User: The target is an ArsR/SmtB family metalloregulator transcription factor from Actinomycetes: MAMDRLCVSADIAAGVSPAAALFHSLGDETRLRIVQRLSRGEARVVDLTTELGLAQSTVSKHLACLRGCGLVDYRAEGRQSFYALTRPELMDLLASAEHLLAATGHDVTLRPAGEMR

The starting nanobody, numbered sequentially along its chain: EVQLLESGGGLVQAGDSLRLSCAASGRTSSIYAMGWFRQAPGKEREFVAAINRSGGSTYYADSVKGRFTISRDNAKNTVYLQMNSLKPEDTAIYYCAALVFRLDRFIRDEKFYYYWGQGTQVTVSS

Structure prediction before any mutation:
Amino acid sequence: MAMDRLCVSADIAAGVSPAAALFHSLGDETRLRIVQRLSRGEARVVDLTTELGLAQSTVSKHLACLRGCGLVDYRAEGRQSFYALTRPELMDLLASAEHLLAATGHDVTLRPAGEMR
Amino acid sequence: EVQLLESGGGLVQAGDSLRLSCAASGRTSSIYAMGWFRQAPGKEREFVAAINRSGGSTYYADSVKGRFTISRDNAKNTVYLQMNSLKPEDTAIYYCAALVFRLDRFIRDEKFYYYWGQGTQVTVSS
């Protein structure tokens, strides 16, 4: 439904603000791990389930959320769908978040080291 | 931010050759691949050729295979499109584009190219 596509909780109405929807979509540890993996290249759902130790339905739900926010898309090849990040701006946002976290005393890596190559 | 600047377009006759250049500047270390797309009058933009950063993989549209060659000079952050045996059907605006994420399976799909040049006109008269 529209709320599921916007990746908002039941407590946040769809369409409150695109910025709120964006930050809500990124405010999930599992979705951040998926974004990190996709920053290294495309992946099938099965690749994500295997690498992240998650159920297929969980991965699919998170990908639908990220796609609904415009952050990922996919290409079908046969019976498989390969997902990829679509927006380089997302990497800049994550870098800024790392800077902010460091300034507040948290050493968190959101962007894999050296992956900008 | 990455800026792409195409050059080398012009008016030529059928059978002639042209070499297009696309120089990248700015945060060029973020670029995984660069490619060329073209748009003829009244038609949708189409993939022409692409080359990834390693230089080991090149990709071509069927309509240009054997006639066009893409290459790169990593020291200059520049890709070249050598266009031989030009036909009137090659008349188009040629756009350079850059792919940030490592997406070899999507190399022909323009929706995954984030940075775009302004385009350079190639006209091939019969």

Reply: All structures and effects here come from comparing computed models, and none is measured.

User: How would you classify the effect of R53F on affinity: enhancing, neutral or detrimental?

Reply: Neutral, by prediction. The starting binder has no reliable placement on the target, and replacing its charged CDR2 Arg53 with an aromatic ring creates no lasting contact. The starting design remains the parent sequence.

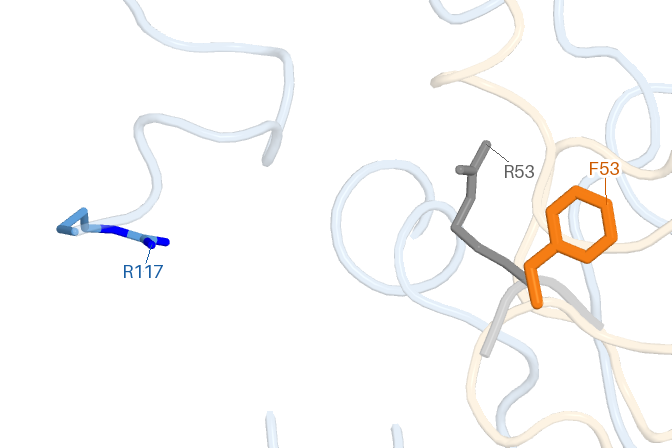
R53F near target Arg117, with the old side chain gray, the new one orange and target residues blue. Here and below, any dashes link polar atoms that lie close in one sampled model; some don't hold up in repeat predictions, and the text doesn't count them.

User: Is S29N/K111P predicted to strengthen or weaken binding?

Reply: Weaken it, so it is dropped. The binder gains an amide in CDR1 and trades a CDR3 lysine for backbone-restricting proline. Neither version docks convincingly, so contacts cannot explain the loss.

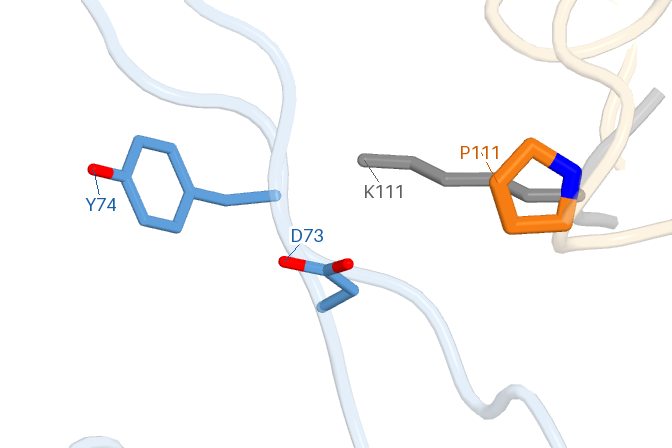
K111P near target Asp73 and Tyr74.

User: How does D109Y alter the interaction?

Reply: The modelled interaction is diminished. A large aromatic replaces an acid in the binder's CDR3, but the pose stays uncertain and offers no explanation. The parent sequence stands.

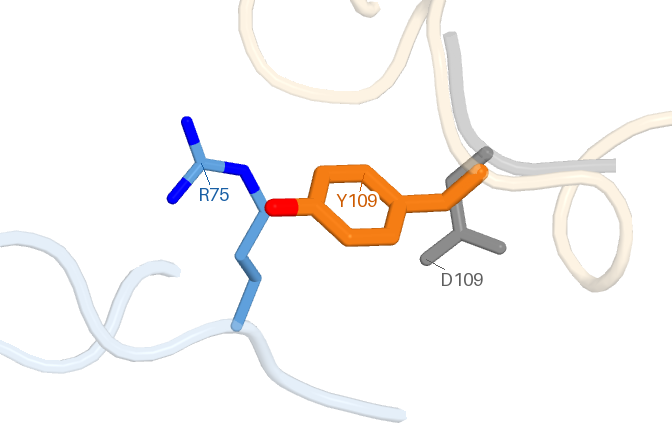
D109Y near target Arg75.

User: What does S29D/S30Y/Y114W do to recognition of the target?

Reply: Predicted recognition worsens, and none of the changes is kept. They add charge and bulk to CDR1 and enlarge a CDR3 ring. Without a dependable pose, no particular contact can be blamed.

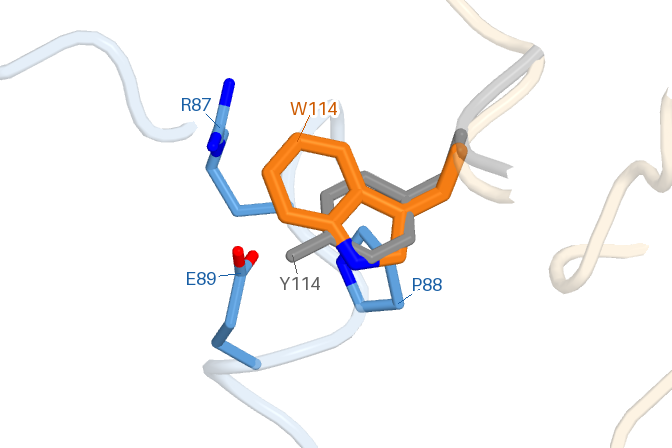
Y114W near target Arg87, Pro88 and Glu89.

User: Does the nanobody bind better with Y114K?

Reply: No, it is expected to bind worse. A flexible, positive side chain replaces the CDR3 tyrosine, and the binder still finds no settled position that would show why. The change is discarded.

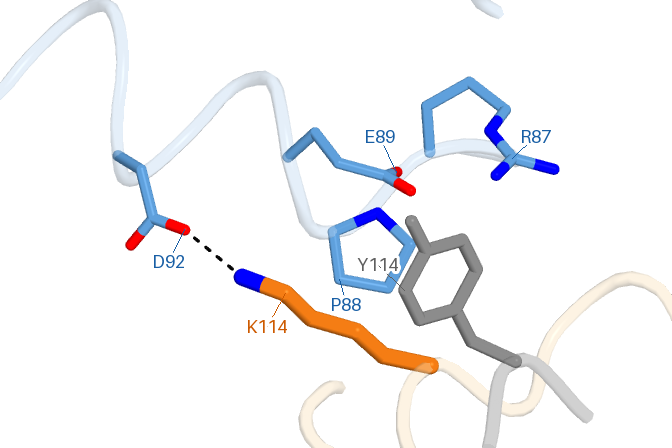
Y114K near target Arg87, Pro88, Glu89 and Asp92.

User: Is R105H enhancing, neutral or detrimental?

Reply: Enhancing in the model, and the binder now docks in a defined way. Its CDR3 His105 rests against target Glu42, Glu77 and Phe82 and hydrogen-bonds to Glu42, with further backbone hydrogen bonds to target Glu42 and Arg75.

Arginine might seem the natural partner for glutamates. The likely advantage of histidine is a compact ring that both packs and hydrogen-bonds, without bringing a full positive charge near target Arg75. This variant becomes the parent sequence.

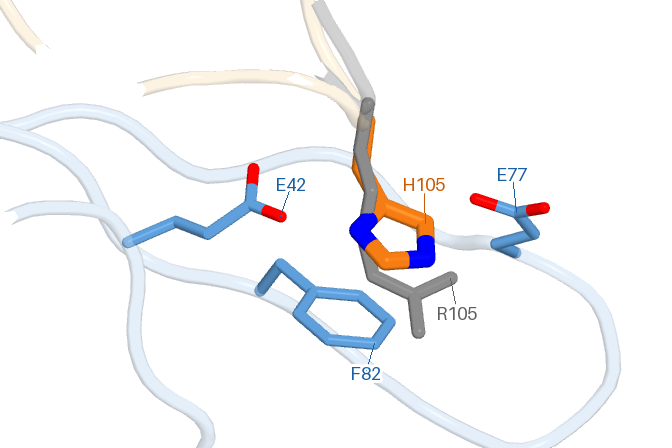
R105H with target Glu42, Glu77 and Phe82.

User: Should F112I strengthen or weaken binding?

Reply: It is predicted to weaken it greatly. The binder's Phe112, in CDR3, lies against target Asp73, Ala84 and Thr86, and with isoleucine the pose becomes unreliable. In this parent sequence, the smaller, branched side chain probably cannot cover the same surface. Phe112 stays.

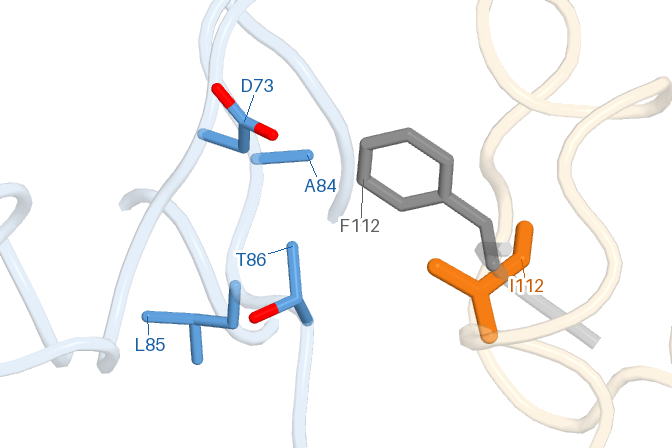
F112I with target Asp73, Ala84, Leu85 and Thr86.

User: With His105 in place, how does Y114K alter the interaction?

Reply: The computed interaction is sharply diminished. The binder's Tyr114 leans on target Pro88 and Glu89, whereas the lysine variant has no clear placement. Aromatic rings pack well against proline, and this pose seems to need that support. The change is dropped.

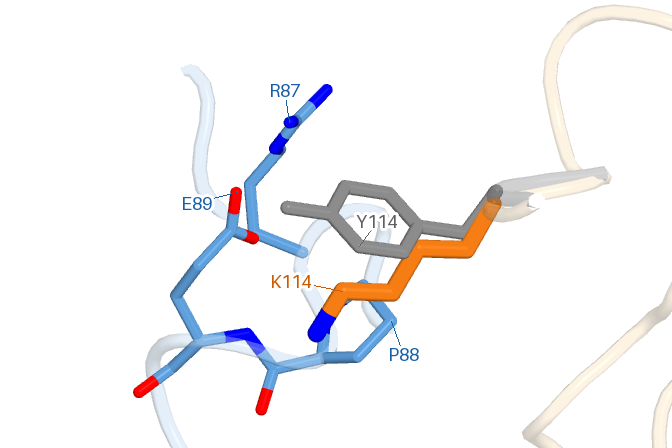
Y114K laid onto the parent pose, with target Arg87, Pro88 and Glu89.

User: How does F106M/F112P affect recognition?

Reply: Modelled recognition becomes far worse, and the defined pose is lost. The binder's CDR3 Phe106 normally touches target Glu42 and a stretch of strand surface made of Tyr74, Arg75, Phe82, Tyr83 and Ala84. Methionine is hydrophobic but lacks a flat face, while proline removes the binder's Phe112 ring and constrains the loop. Either could be responsible, and neither is kept.

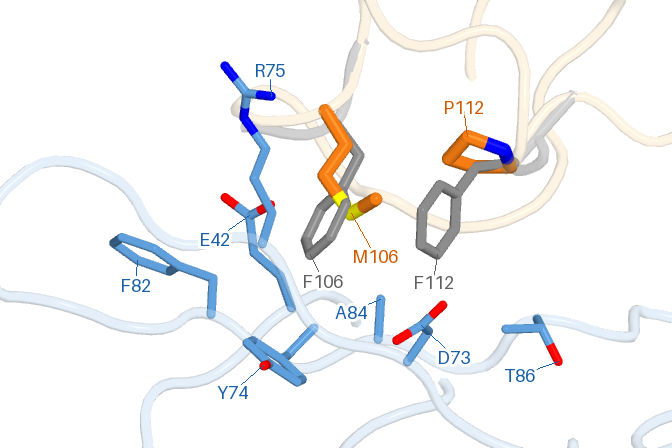
F106M/F112P laid onto the parent pose, with target Glu42, Asp73, Tyr74, Arg75, Phe82, Ala84 and Thr86.

User: Is binding better with F106S/F112L/Y114E?

Reply: No, it is predicted to be much worse, with no trustworthy pose. The binder gives up the rings that cover the target's strands and Pro88, and glutamate may also be repelled by target Glu89. The combined loss of packing is a plausible cause, though the changes cannot be separated. The parent sequence stands.

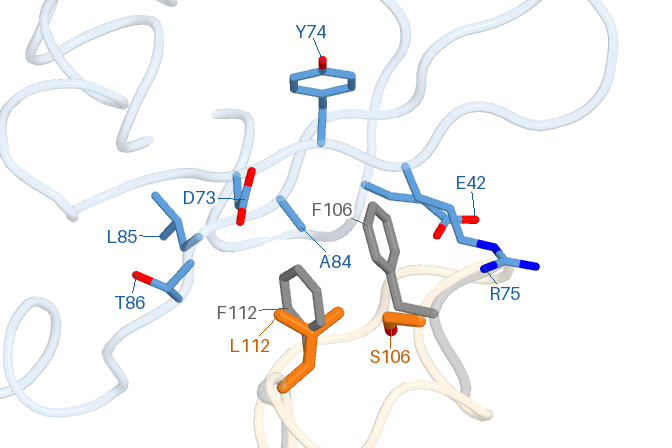
F106S/F112L laid onto the parent pose, with target Glu42, Asp73, Tyr74, Arg75, Ala84, Leu85 and Thr86.

User: How would you classify L103A/Y113H?

Reply: As enhancing, by prediction. Both changes are in CDR3. The binder's Leu103 touches target Glu42 and Ala84, while alanine keeps only Glu42. Neither tyrosine nor histidine at binder position 113 holds a steady contact.

Elsewhere, the binder's Phe106 and Lys111 both come to rest on target Asp73. Less bulk may let the loop settle more closely, but neither change can be credited alone. Both enter the parent sequence.

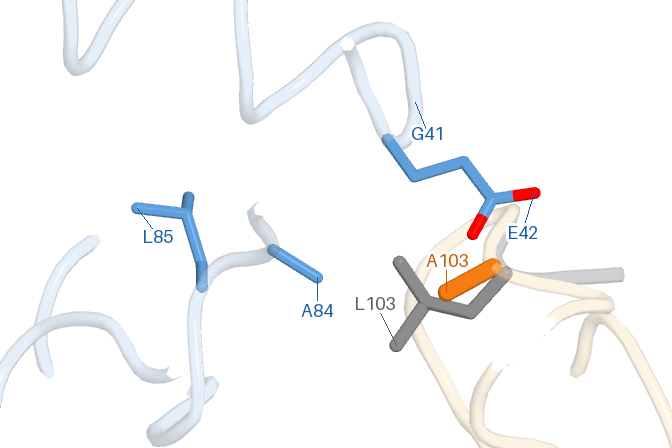
L103A with target Gly41, Glu42, Ala84 and Leu85.

User: On this parent sequence, is Y114K expected to strengthen or weaken binding?

Reply: Weaken it severely. The binder's Tyr114 now sits against target Arg87, Pro88 and Glu89 and hydrogen-bonds to Glu89. With lysine the docking becomes uncertain, which suggests that a positive charge alone cannot replace the ring and its hydroxyl. The change is not kept.

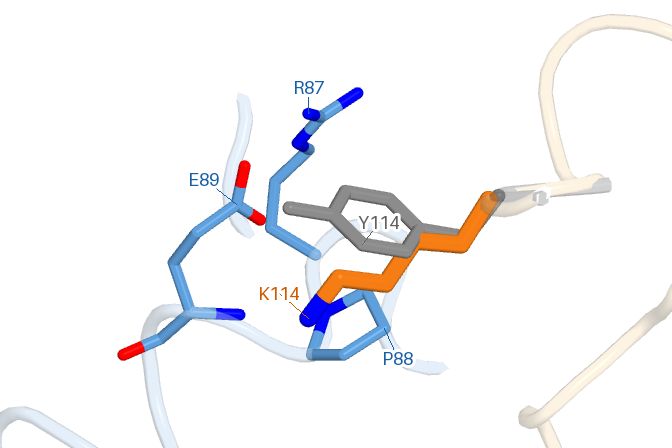
Y114K laid onto the parent pose, with target Arg87, Pro88 and Glu89.

User: How does D109L/F112I/Y114K alter the interaction?

Reply: The predicted interaction is enhanced, and the pose shifts. The binder's Asp109 has no steady partner, but Leu109 packs against target Thr86. Binder Ile112 also touches Thr86, giving up the phenylalanine's contacts with target Asp73, Ala84 and Leu85. Binder Lys114 stays on target Pro88, leaves Arg87 and Glu89, and forms a salt bridge with Asp92.

The binder's His105 gains packing on target Arg75 and a hydrogen bond to Glu77. Binder Phe101 moves off target Leu85 and Arg87 and gains Gly41, while binder Val100 leaves target Pro88.

F112I alone hurts an earlier parent sequence, and Y114K alone hurts this one, so context matters. Possibly the aliphatic pair at Thr86 supports a position from which the lysine reaches Asp92. D109L is not tested alone, so the credit goes to the combination, which becomes the parent sequence.

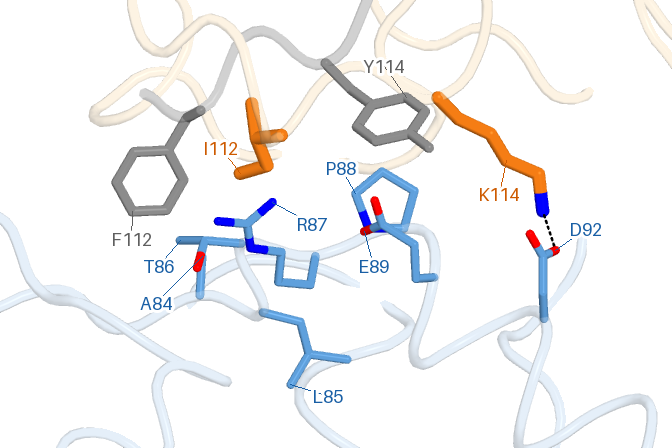
F112I/Y114K with target Ala84, Leu85, Thr86, Arg87, Pro88, Glu89 and Asp92.

User: What happens to recognition with S29P/F101S/K111H?

Reply: It worsens in the model. The binder's CDR3 Phe101 packs against target Gly41 and Met91, whereas serine only grazes Gly41 and Met116. Binder His111 touches target Thr86 and Arg87, replacing a lysine whose charge sits awkwardly near Arg87. Binder position 29 makes no lasting contact either way. Losing the ring probably outweighs any electrostatic relief, though this trial does not isolate it. The parent sequence stands.

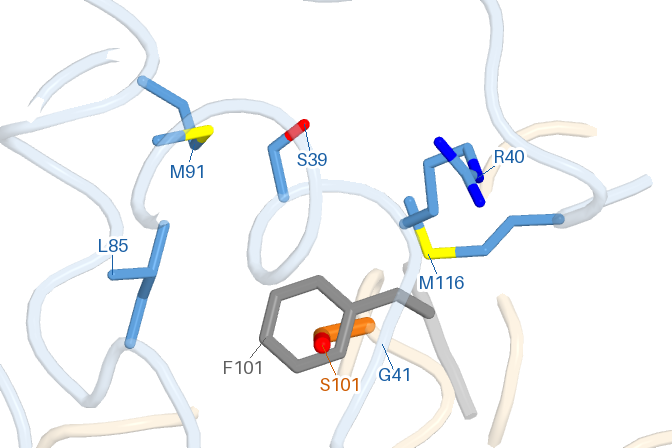
F101S with target Ser39, Arg40, Gly41, Leu85, Met91 and Met116.

User: Does the nanobody bind better with S29N?

Reply: No, predicted binding is about the same. Neither small polar residue holds a contact from this CDR1 position, so the swap has little to act on. Ser29 stays.

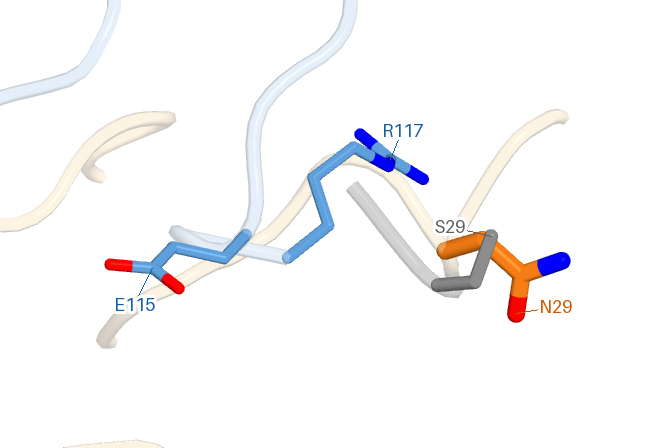
S29N near target Glu115 and Arg117.

User: Is S30Y/F101M/H113P enhancing, neutral or detrimental?

Reply: Strongly detrimental, by prediction, with no reliable pose left. In the parent sequence, binder Ser30 only brushes target Glu115, and binder His113 only brushes target Pro88. Methionine may fit target Gly41 and Met91 less well than the binder's Phe101, but the bulky tyrosine or a proline beside binder Lys114 could also be the cause. All are dropped.

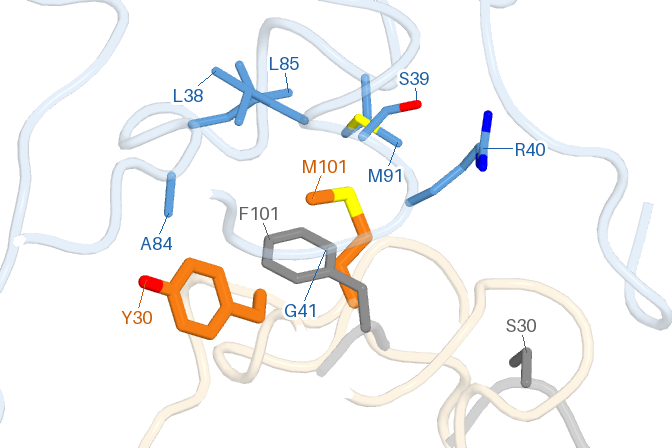
F101M/S30Y with target Leu38, Ser39, Arg40, Gly41, Ala84, Leu85 and Met91.

User: Is D104G predicted to strengthen or weaken binding?

Reply: Weaken it greatly, and the binder loses its defined placement. Its CDR3 Asp104 lies close to target Glu42, so removing the like charge might be expected to help, and the contacts do not explain the result. Glycine may make the loop too flexible just before binder His105 and Phe106. Asp104 stays.

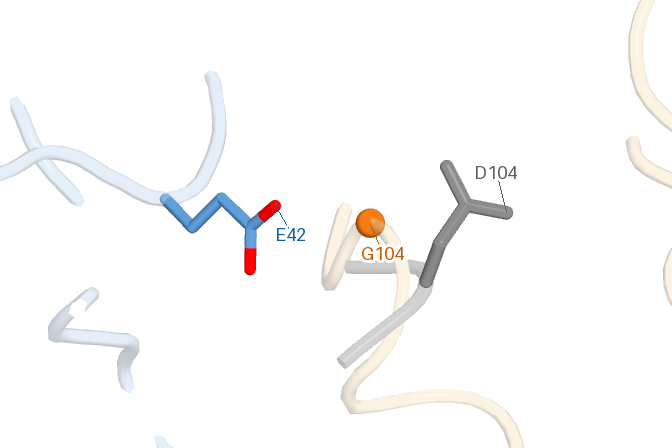
D104G with target Glu42.

User: Which design is best overall, and what does this target want from a binder?

Reply: The best design carries L103A/R105H/D109L/F112I/Y113H/Y114K and is predicted to bind far better than the start, with a confidently modelled interface: EVQLLESGGGLVQAGDSLRLSCAASGRTSSIYAMGWFRQAPGKEREFVAAINRSGGSTYYADSVKGRFTISRDNAKNTVYLQMNSLKPEDTAIYYCAALVFRADHFIRLEKIHKYWGQGTQVTVSS

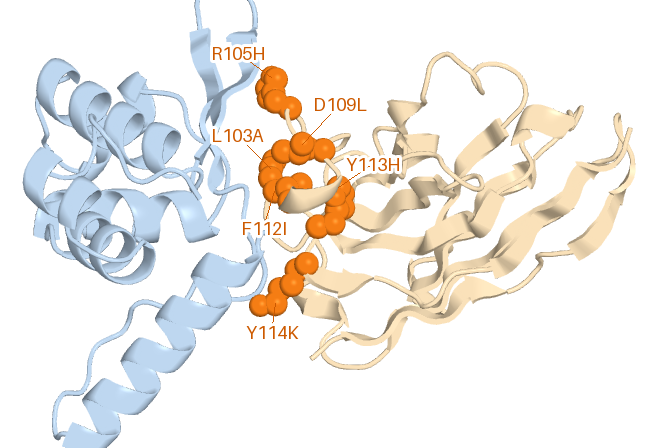
The whole final complex, with the target pale blue, the binder pale orange and side chains that differ from the start as orange spheres.

The predictions favor an interface carried by CDR3. They favor histidine at binder position 105, hydrogen-bonding to target Glu42 and Glu77 and packing on Arg75 and Phe82, supported by a backbone hydrogen bond from binder Arg102 to target Glu42. Phenylalanine suits binder position 106, over the target's strands, and position 101, against target Gly41 and Met91, although neither ring is tested alone.

At the other end of the site, they favor a matched set: aliphatic side chains at binder positions 109 and 112 against target Thr86, with lysine at 114 reaching past target Pro88 to Asp92. A small residue at binder position 103 is favored together with histidine at 113.

The predictions argue against introducing Ile112 or Lys114 alone, replacing the binder's Phe101 or Phe106 with non-aromatic residues, and using glycine at binder position 104 to remove an apparent repulsion. Variants that add proline to CDR3 all fare worse, though always alongside other changes, and the CDR1 and CDR2 changes tried bring no predicted gain.